Side-chain changes in a nanobody against holo-[acyl-carrier-protein] synthase

The target is holo-[acyl-carrier-protein] synthase from Thermus thermophilus.

Target sequence: MIVALGADLVEIARVERLLSRHGERALRRLFHEEEVAYALARQNPFPSLAARLAAKEAFQKCWPESLSWKEVWVGMEGKRPALRFAPRIEARMAEEGLFAHLSLSHERSHALAVVVLEARARGGG

Starting nanobody, numbered sequentially along the chain: QLQLVESGGGLVQAGGSMRLSCAASRNVVIFVWGWHRQAPGKQRELVAKILVSATIYADSVKGRFTISRDNTKNTVYLQMNSLKVEDTAVYYCAALFAGRTENYWGQGTQVTVSS

Computed backbone of the complex, before any changes:
Amino acid sequence: MIVALGADLVEIARVERLLSRHGERALRRLFHEEEVAYALARQNPFPSLAARLAAKEAFQKCWPESLSWKEVWVGMEGKRPALRFAPRIEARMAEEGLFAHLSLSHERSHALAVVVLEARARGGG
Amino acid sequence: QLQLVESGGGLVQAGGSMRLSCAASRNVVIFVWGWHRQAPGKQRELVAKILVSATIYADSVKGRFTISRDNTKNTVYLQMNSLKVEDTAVYYCAALFAGRTENYWGQGTQVTVSS
């Protein structure tokens, strides 16, 4: 059953400005190494980086506690993006039977992320 | 008019080292620098890229090549060590500027590794 929905739209130029102003500090604070490696493999990394920021914000809208930027990140399952979590969040999601679904999209100026948080029935327990 | 100017190519013996440079002709903000290469009869392939301090390398050059940048000179470098005959190619620098979606390309510099 769906228990939360979050969406976020990130201007790609915002990511460019953050990296221009803060450089290494912004890169390391905002993005997991997996996200940076994926984005840098693209011809233009900024749509991918913007989508990853949008994903973190969209998940935050589904989650009752404040999260740091690297506690939630986007990994790849084959060619599909999927959310990854720090151990404390992953454990809590497992305890509560929670599953996150992610979809990403972008156009020339913006990236969009949608997150659906699903609670699955636990088998008797 | 903006130009990317490569330098440092030439002939080197196998096992040797060489450093390539690429400078932008104007002071512009470049987010991503890259090096690509094209051997005779083959497609152009990525060698290395750098965004801020984050780097990626082609598997064939990991541990032998190092990309670096000097923002004060608007220049990117490729240090090539333990060169192999297979590294023989025309090497192109690439730059992605703020607000652009496609790379600008240099004219290329020949690197020839003799056995």

All structures and binding effects described here are computed predictions, not measurements.

The first mutant makes two changes in the binder, Val32Met and Lys49Phe. Val32 rests on target Pro45, while Lys49 hydrogen-bonds to the backbone of target Leu40 and Arg42. The predicted effect is strongly negative, so the start remains the best design so far. No reliable pose emerges. Phenylalanine cannot replace lysine's hydrogen bonds, though the longer methionine may also interfere.

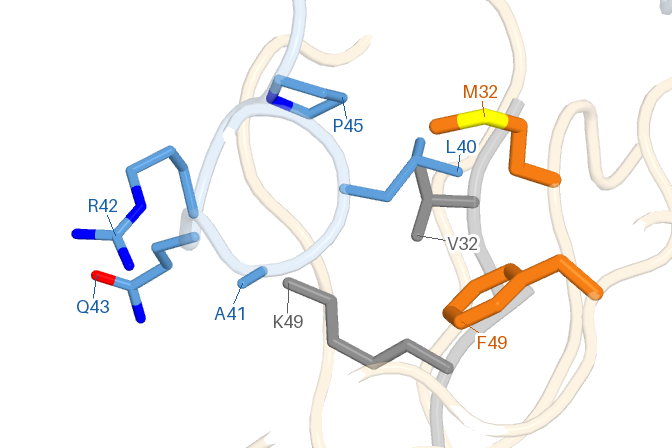
Val32Met and Lys49Phe near target Leu40, Arg42 and Pro45, with old side chains gray, new ones orange and target residues blue. In every panel, a dashed line is a polar contact in that particular model; the description keeps to bonds found in a majority of the models.

The next mutant combines Leu51Glu and Thr101Asn. Leu51 lies against target Leu19 and Leu40, and Thr101 grazes target Asn44. This is a far poorer predicted binder, with no dependable placement on the target. Putting a charge between two leucines is the likely cost, although neither change is tested alone.

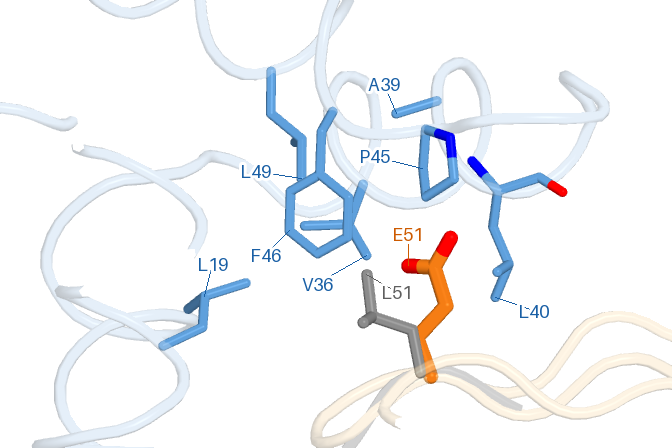
Leu51Glu, overlaid near target Leu19, Leu40 and Phe46.

Ile56Leu comes with Ala98Glu. Ile56, in CDR2, contacts target Leu40 and Ala41, whereas Ala98, in CDR3, has no steady partner. The predicted effect is positive, and both changes enter the best design so far. Leu56 covers the same helical patch, Glu98 makes no steady contact, and binder Leu51 loses target Leu40. Leucine's shape may suit the patch better, but the contacts do not explain the gain.

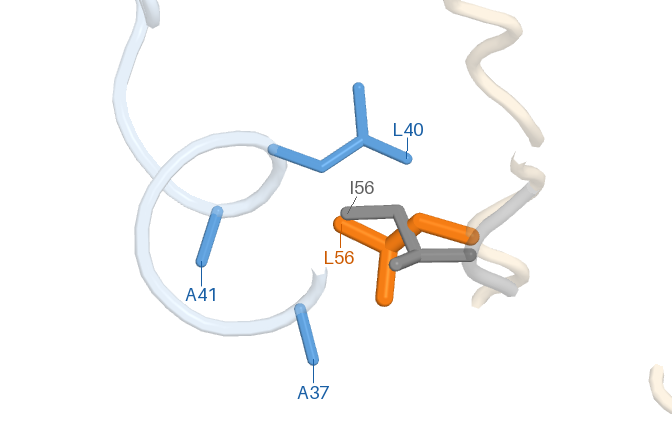
Ile56Leu beside target Ala37, Leu40 and Ala41.

Phe97Val alters a CDR3 residue with no lasting target contact. The mutant is a better predicted binder and is carried forward. Valine makes no lasting contact either, so any benefit is presumably indirect, perhaps through the shape of the loop.

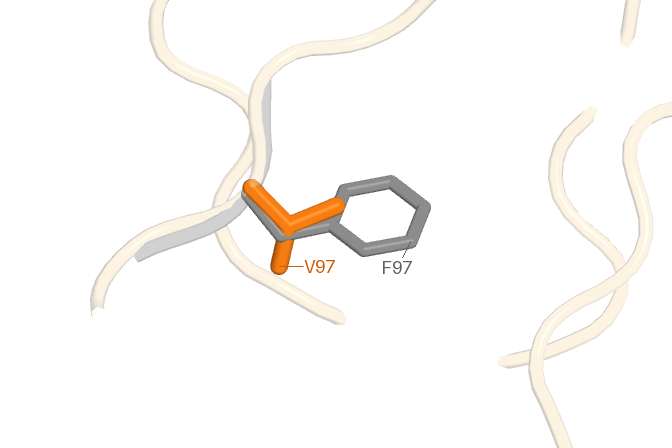
Phe97Val, with no target residue near enough to draw.

Val52Ser is paired with Thr101Leu. Val52 sits against target Gly23, Glu24 and Leu27, and Thr101 brushes target Gln43 and Asn44. The predicted effect is negative, and the pair is dropped. Ser52 keeps only Glu24, and Leu101 stays peripheral. Losing nonpolar contact at position 52 may outweigh the contacts gained by binder Phe31, Leu51 and Ser53.

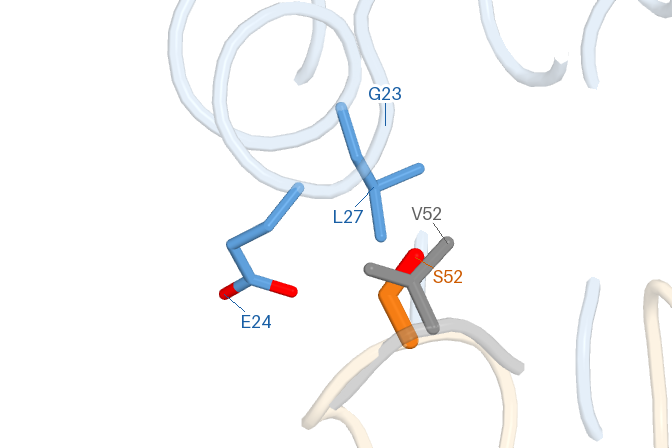
Val52Ser beside target Gly23, Glu24 and Leu27.

Phe31Leu, Val52Ala and Arg100Ser arrive together. Phe31, in CDR1, touches target Glu16, Ser20 and Phe46; Val52 meets target Gly23, Glu24 and Leu27; Arg100 skims target Asn44. The result is a better predicted binder and becomes the best design so far. Leu31 keeps the ring's partners, Ala52 retains only Glu24, and Ser100 remains marginal. Binder Val29 now reaches target Ser20, binder Leu51 trades target Pro45 for Leu27, and binder Lys49 bonds to the backbone of target Gln43. Smaller side chains may let the loops settle closer, but no single change can take the credit.

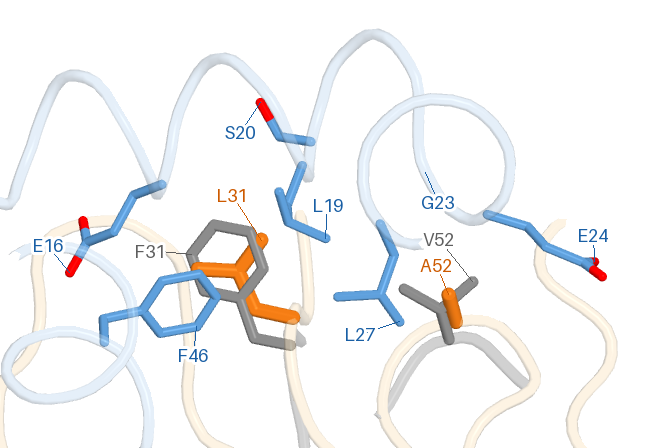
Phe31Leu and Val52Ala among target Glu16, Ser20, Glu24 and Phe46.

Another mutant carries Leu31Met, Ala54Val and Glu98His. Leu31 contacts target Glu16, Ser20 and Phe46, Ala54 lightly touches target Leu27, Val36 and Leu40, and Glu98 by now hydrogen-bonds to Ser20. Together they have a negative predicted effect. Met31 adds target Leu19 and Val54 presses on Leu27, while His98 leans on Glu16 without bonding to Ser20. That missing bond may matter, as may binder Lys49 losing target Gln43.

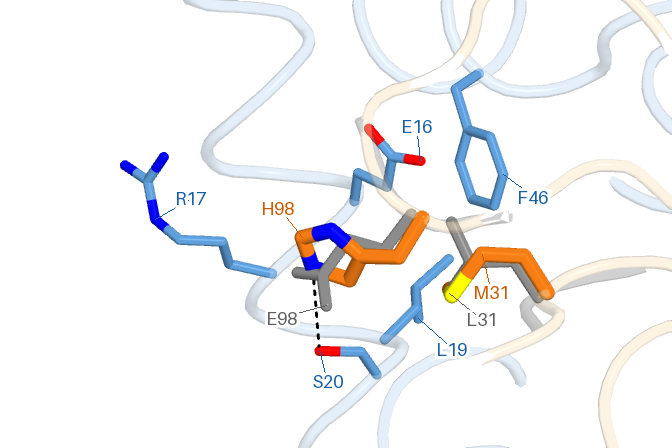
Leu31Met and Glu98His near target Glu16, Ser20 and Phe46.

Ala52Val is joined by Leu96Ile. Ala52 touches target Glu24, and Leu96 rests on target Asn44 and Phe46. Predicted binding is about the same, so neither change is kept. Val52 regains target Gly23 and Leu27, while Ile96 loses Phe46. The changes may each be harmless, or they may cancel.

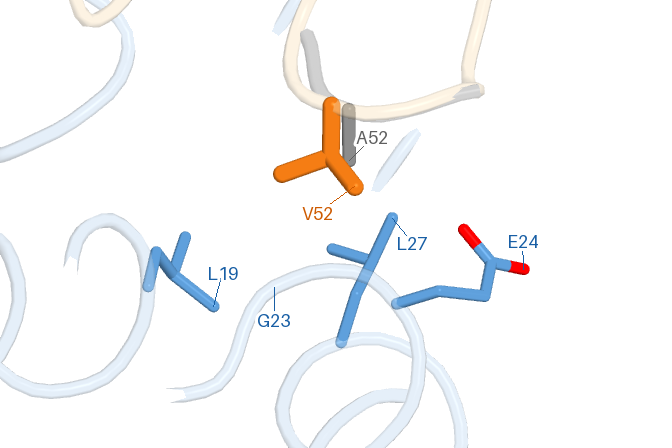
Ala52Val beside target Gly23, Glu24 and Leu27.

Ala54Ile, made alone, replaces the methyl group that grazes target Leu27, Val36 and Leu40. This mutant is a poorer predicted binder. Ile54 reaches target Glu24 and Arg28, but binder Val29 and Leu31 both lose target Ser20, and binder Leu51 shifts from target Leu27 to Leu19. The added bulk probably nudges the binder out of its seat.

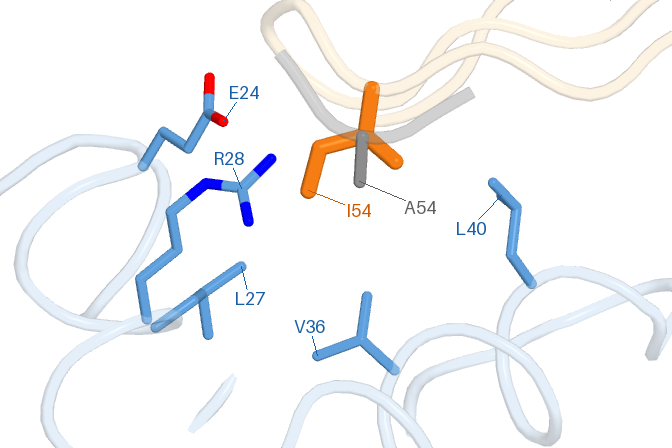
Ala54Ile among target Glu24, Leu27 and Arg28.

Thr101Ser removes a methyl group from a residue in faint contact with target Asn44. The predicted effect is neutral, and threonine stays. Ser101 gains a backbone hydrogen bond with Asn44, which may be worth little at the edge of the interface, where water competes.

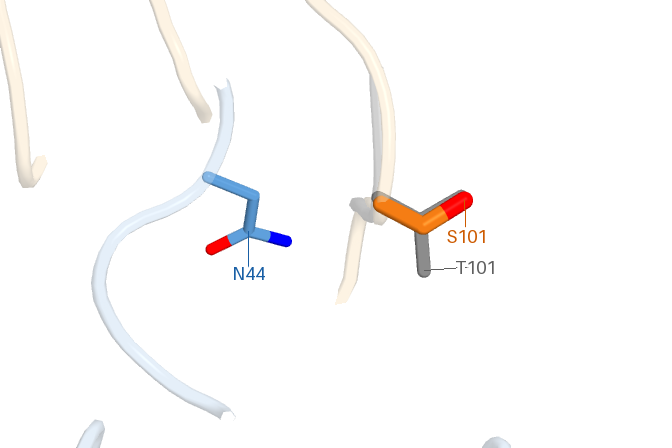
Thr101Ser next to target Asn44.

Ser53Asn changes a residue that both touches and hydrogen-bonds to target Glu24. Predicted binding hardly moves, and serine is retained. Asparagine preserves both interactions, suggesting that either small hydrogen-bond donor can serve this acidic partner.

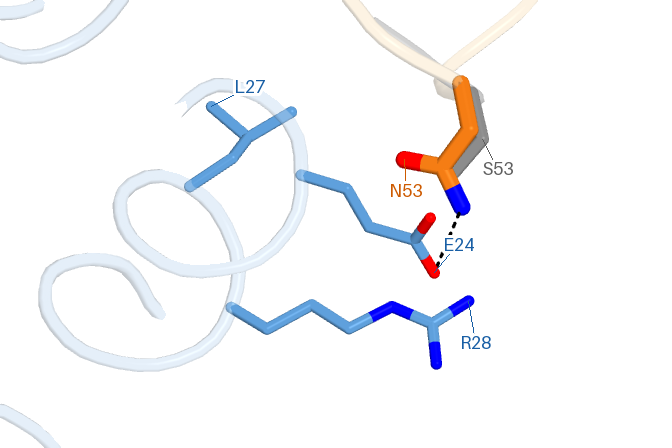
Ser53Asn near target Glu24, Leu27 and Arg28.

Leu31Ile swaps isomers at the position facing target Glu16, Ser20 and Phe46. A large negative effect is predicted. Ile31 holds Ser20 and Phe46 but loses Glu16, and binder Val29 leaves Ser20. Leucine, phenylalanine and methionine all reach Glu16, so isoleucine's branch next to the backbone probably fits badly here.

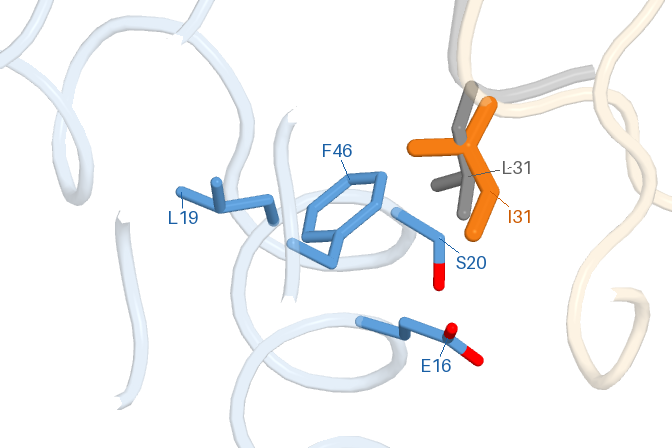
Leu31Ile facing target Glu16, Ser20 and Phe46.

Leu56Lys puts a charged residue where leucine covers target Leu40 and Ala41. The mutant is an equivalent predicted binder and is not carried forward. Lys56 touches the same pair, probably with its hydrocarbon stem while the charge stays in water. Binder Lys49 loses its bond to target Gln43, so that bond appears dispensable.

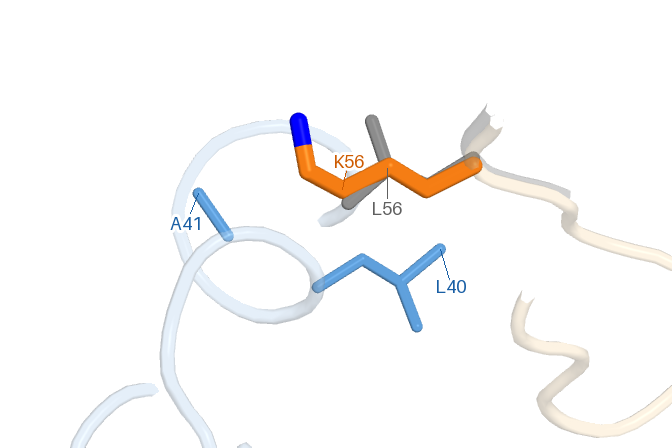
Leu56Lys beside target Leu40 and Ala41.

Leu51Tyr, Glu98Asp and Thr101Asn are made together. Leu51 nestles against target Leu27 and Phe46, Glu98 bonds to target Ser20, and Thr101 brushes target Asn44. The predicted effect is strongly negative. The modelled complex is too uncertain to assign contacts. Tyrosine may be too large for its site, and aspartate may fall short of Ser20.

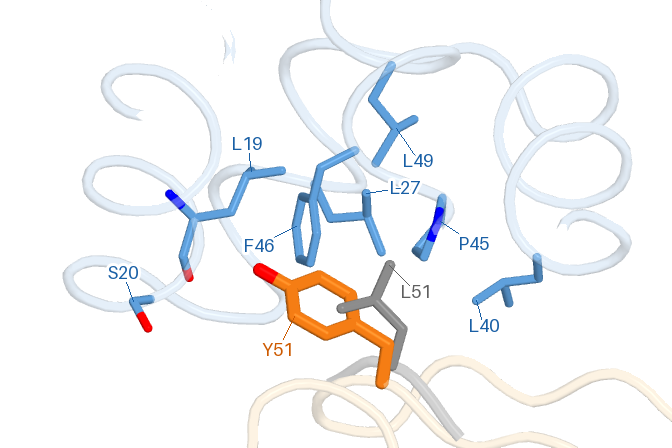
Leu51Tyr among target Leu19, Leu27 and Phe46.

Leu51Tyr is next combined with Ala54Val. Leu51 contacts target Leu27 and Phe46, with Ala54 just reaching target Leu27, Val36 and Leu40. This is a much poorer predicted binder. Tyr51 keeps Leu27 and bonds to the backbone of target Leu19 but loses Phe46, while Val54 meets target Glu24 and Leu27. Every mutant that replaces Leu51 fares badly, which suggests a snug nonpolar site, though each includes other changes.

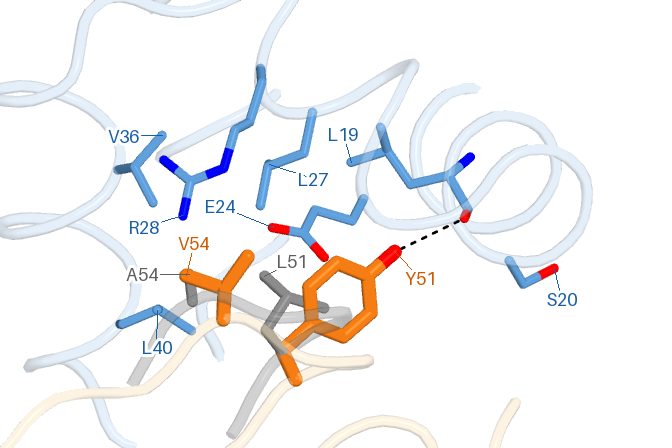
Leu51Tyr and Ala54Val near target Leu19, Glu24 and Leu27.

Ala52Asp, Ala54Ser and Leu56Glu all fall in CDR2. Ala52 touches target Glu24, Ala54 skims target Leu27, Val36 and Leu40, and Leu56 covers target Leu40 and Ala41. Their predicted effect is sharply negative, and no trustworthy pose results. Repulsion between Asp52 and Glu24 is plausible, as is a poor match between the new polar groups and the nonpolar helix surfaces.

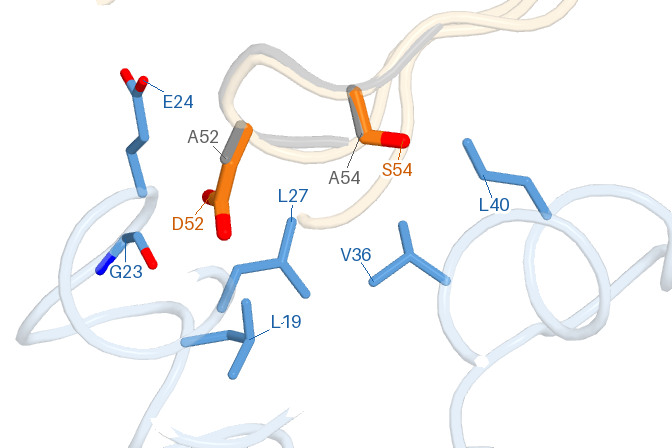
Ala52Asp and Ala54Ser, overlaid near target Glu24, Leu27 and Val36.

Lys49Leu comes with Ala52Lys. Lys49 bonds to the backbone of target Leu40, Arg42 and Gln43, and Ala52 rests on target Glu24. A far poorer predicted binder results. It adopts a different pose, with Leu49 against target Ala37 and Lys52 making a backbone hydrogen bond with Glu24. Both mutants lacking Lys49 lose the original pose, so its amino group probably anchors the binder, although neither isolates it.

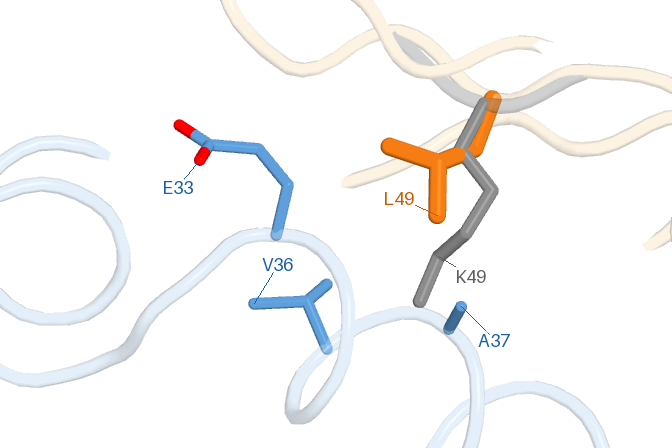
Lys49Leu, overlaid near target Glu33, Val36 and Ala37.

Ala52Phe is paired with Glu98Ala. Ala52 contacts target Glu24, and Glu98 hydrogen-bonds to target Ser20. The predicted effect is negative. Phe52 spreads over target Leu19, Gly23, Glu24 and Leu27, but the Ser20 bond disappears and binder Leu51 loses target Phe46. The ring's broader contact apparently does not repay those losses.

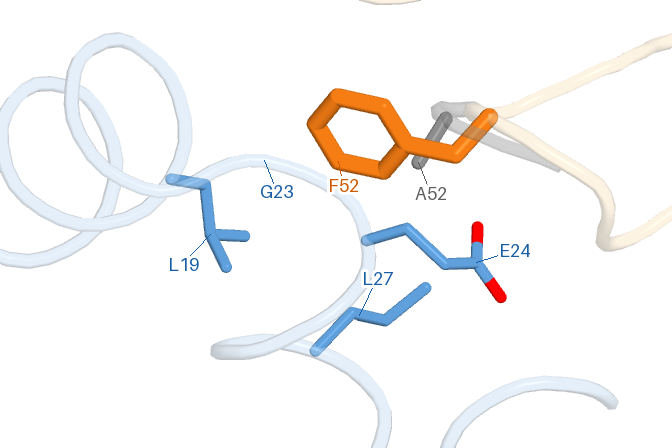
Ala52Phe beside target Leu19, Gly23, Glu24 and Leu27.

The best design overall carries Phe31Leu, Val52Ala, Ile56Leu, Phe97Val, Ala98Glu and Arg100Ser. It is a far better predicted binder than the start, and its interface is modelled with confidence.

Final sequence: QLQLVESGGGLVQAGGSMRLSCAASRNVVILVWGWHRQAPGKQRELVAKILASATLYADSVKGRFTISRDNTKNTVYLQMNSLKVEDTAVYYCAALVEGSTENYWGQGTQVTVSS

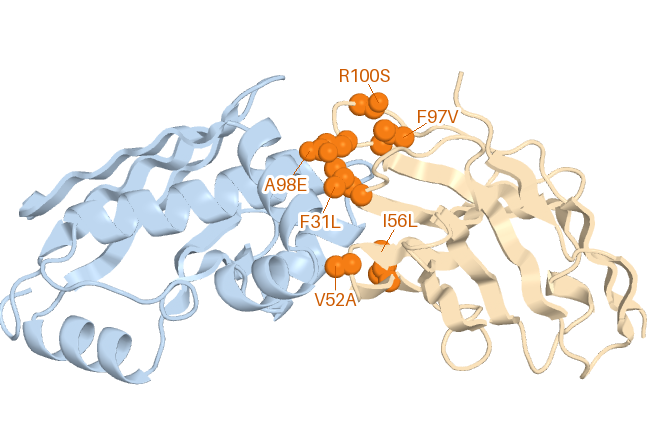
The whole final complex, with the target pale blue, the binder pale orange and side chains that differ from the start as orange spheres.

Against this target, the predictions favor modest nonpolar side chains framed by hydrogen bonds. Binder Leu31 fits against target Glu16, Ser20 and Phe46, binder Leu51 against target Leu27 and Phe46, and binder Val32 and Leu96 along the target loop from Asn44 to Phe46. The favored polar partners are binder Lys49 for the target backbone at Leu40 and Arg42, serine or asparagine at binder position 53 for target Glu24, and probably binder Glu98 for target Ser20. Elsewhere in the binder, position 52 suits alanine or valine, position 54 prefers alanine, position 56 accepts leucine or lysine, and position 97 does better with valine than phenylalanine.

The predictions most directly disfavor isoleucine at binder positions 31 and 54. Combined changes also argue against replacing Lys49, placing a charge or an aromatic ring at position 51, or setting an acid beside target Glu24. Added bulk often brings new contacts here without improving predicted binding.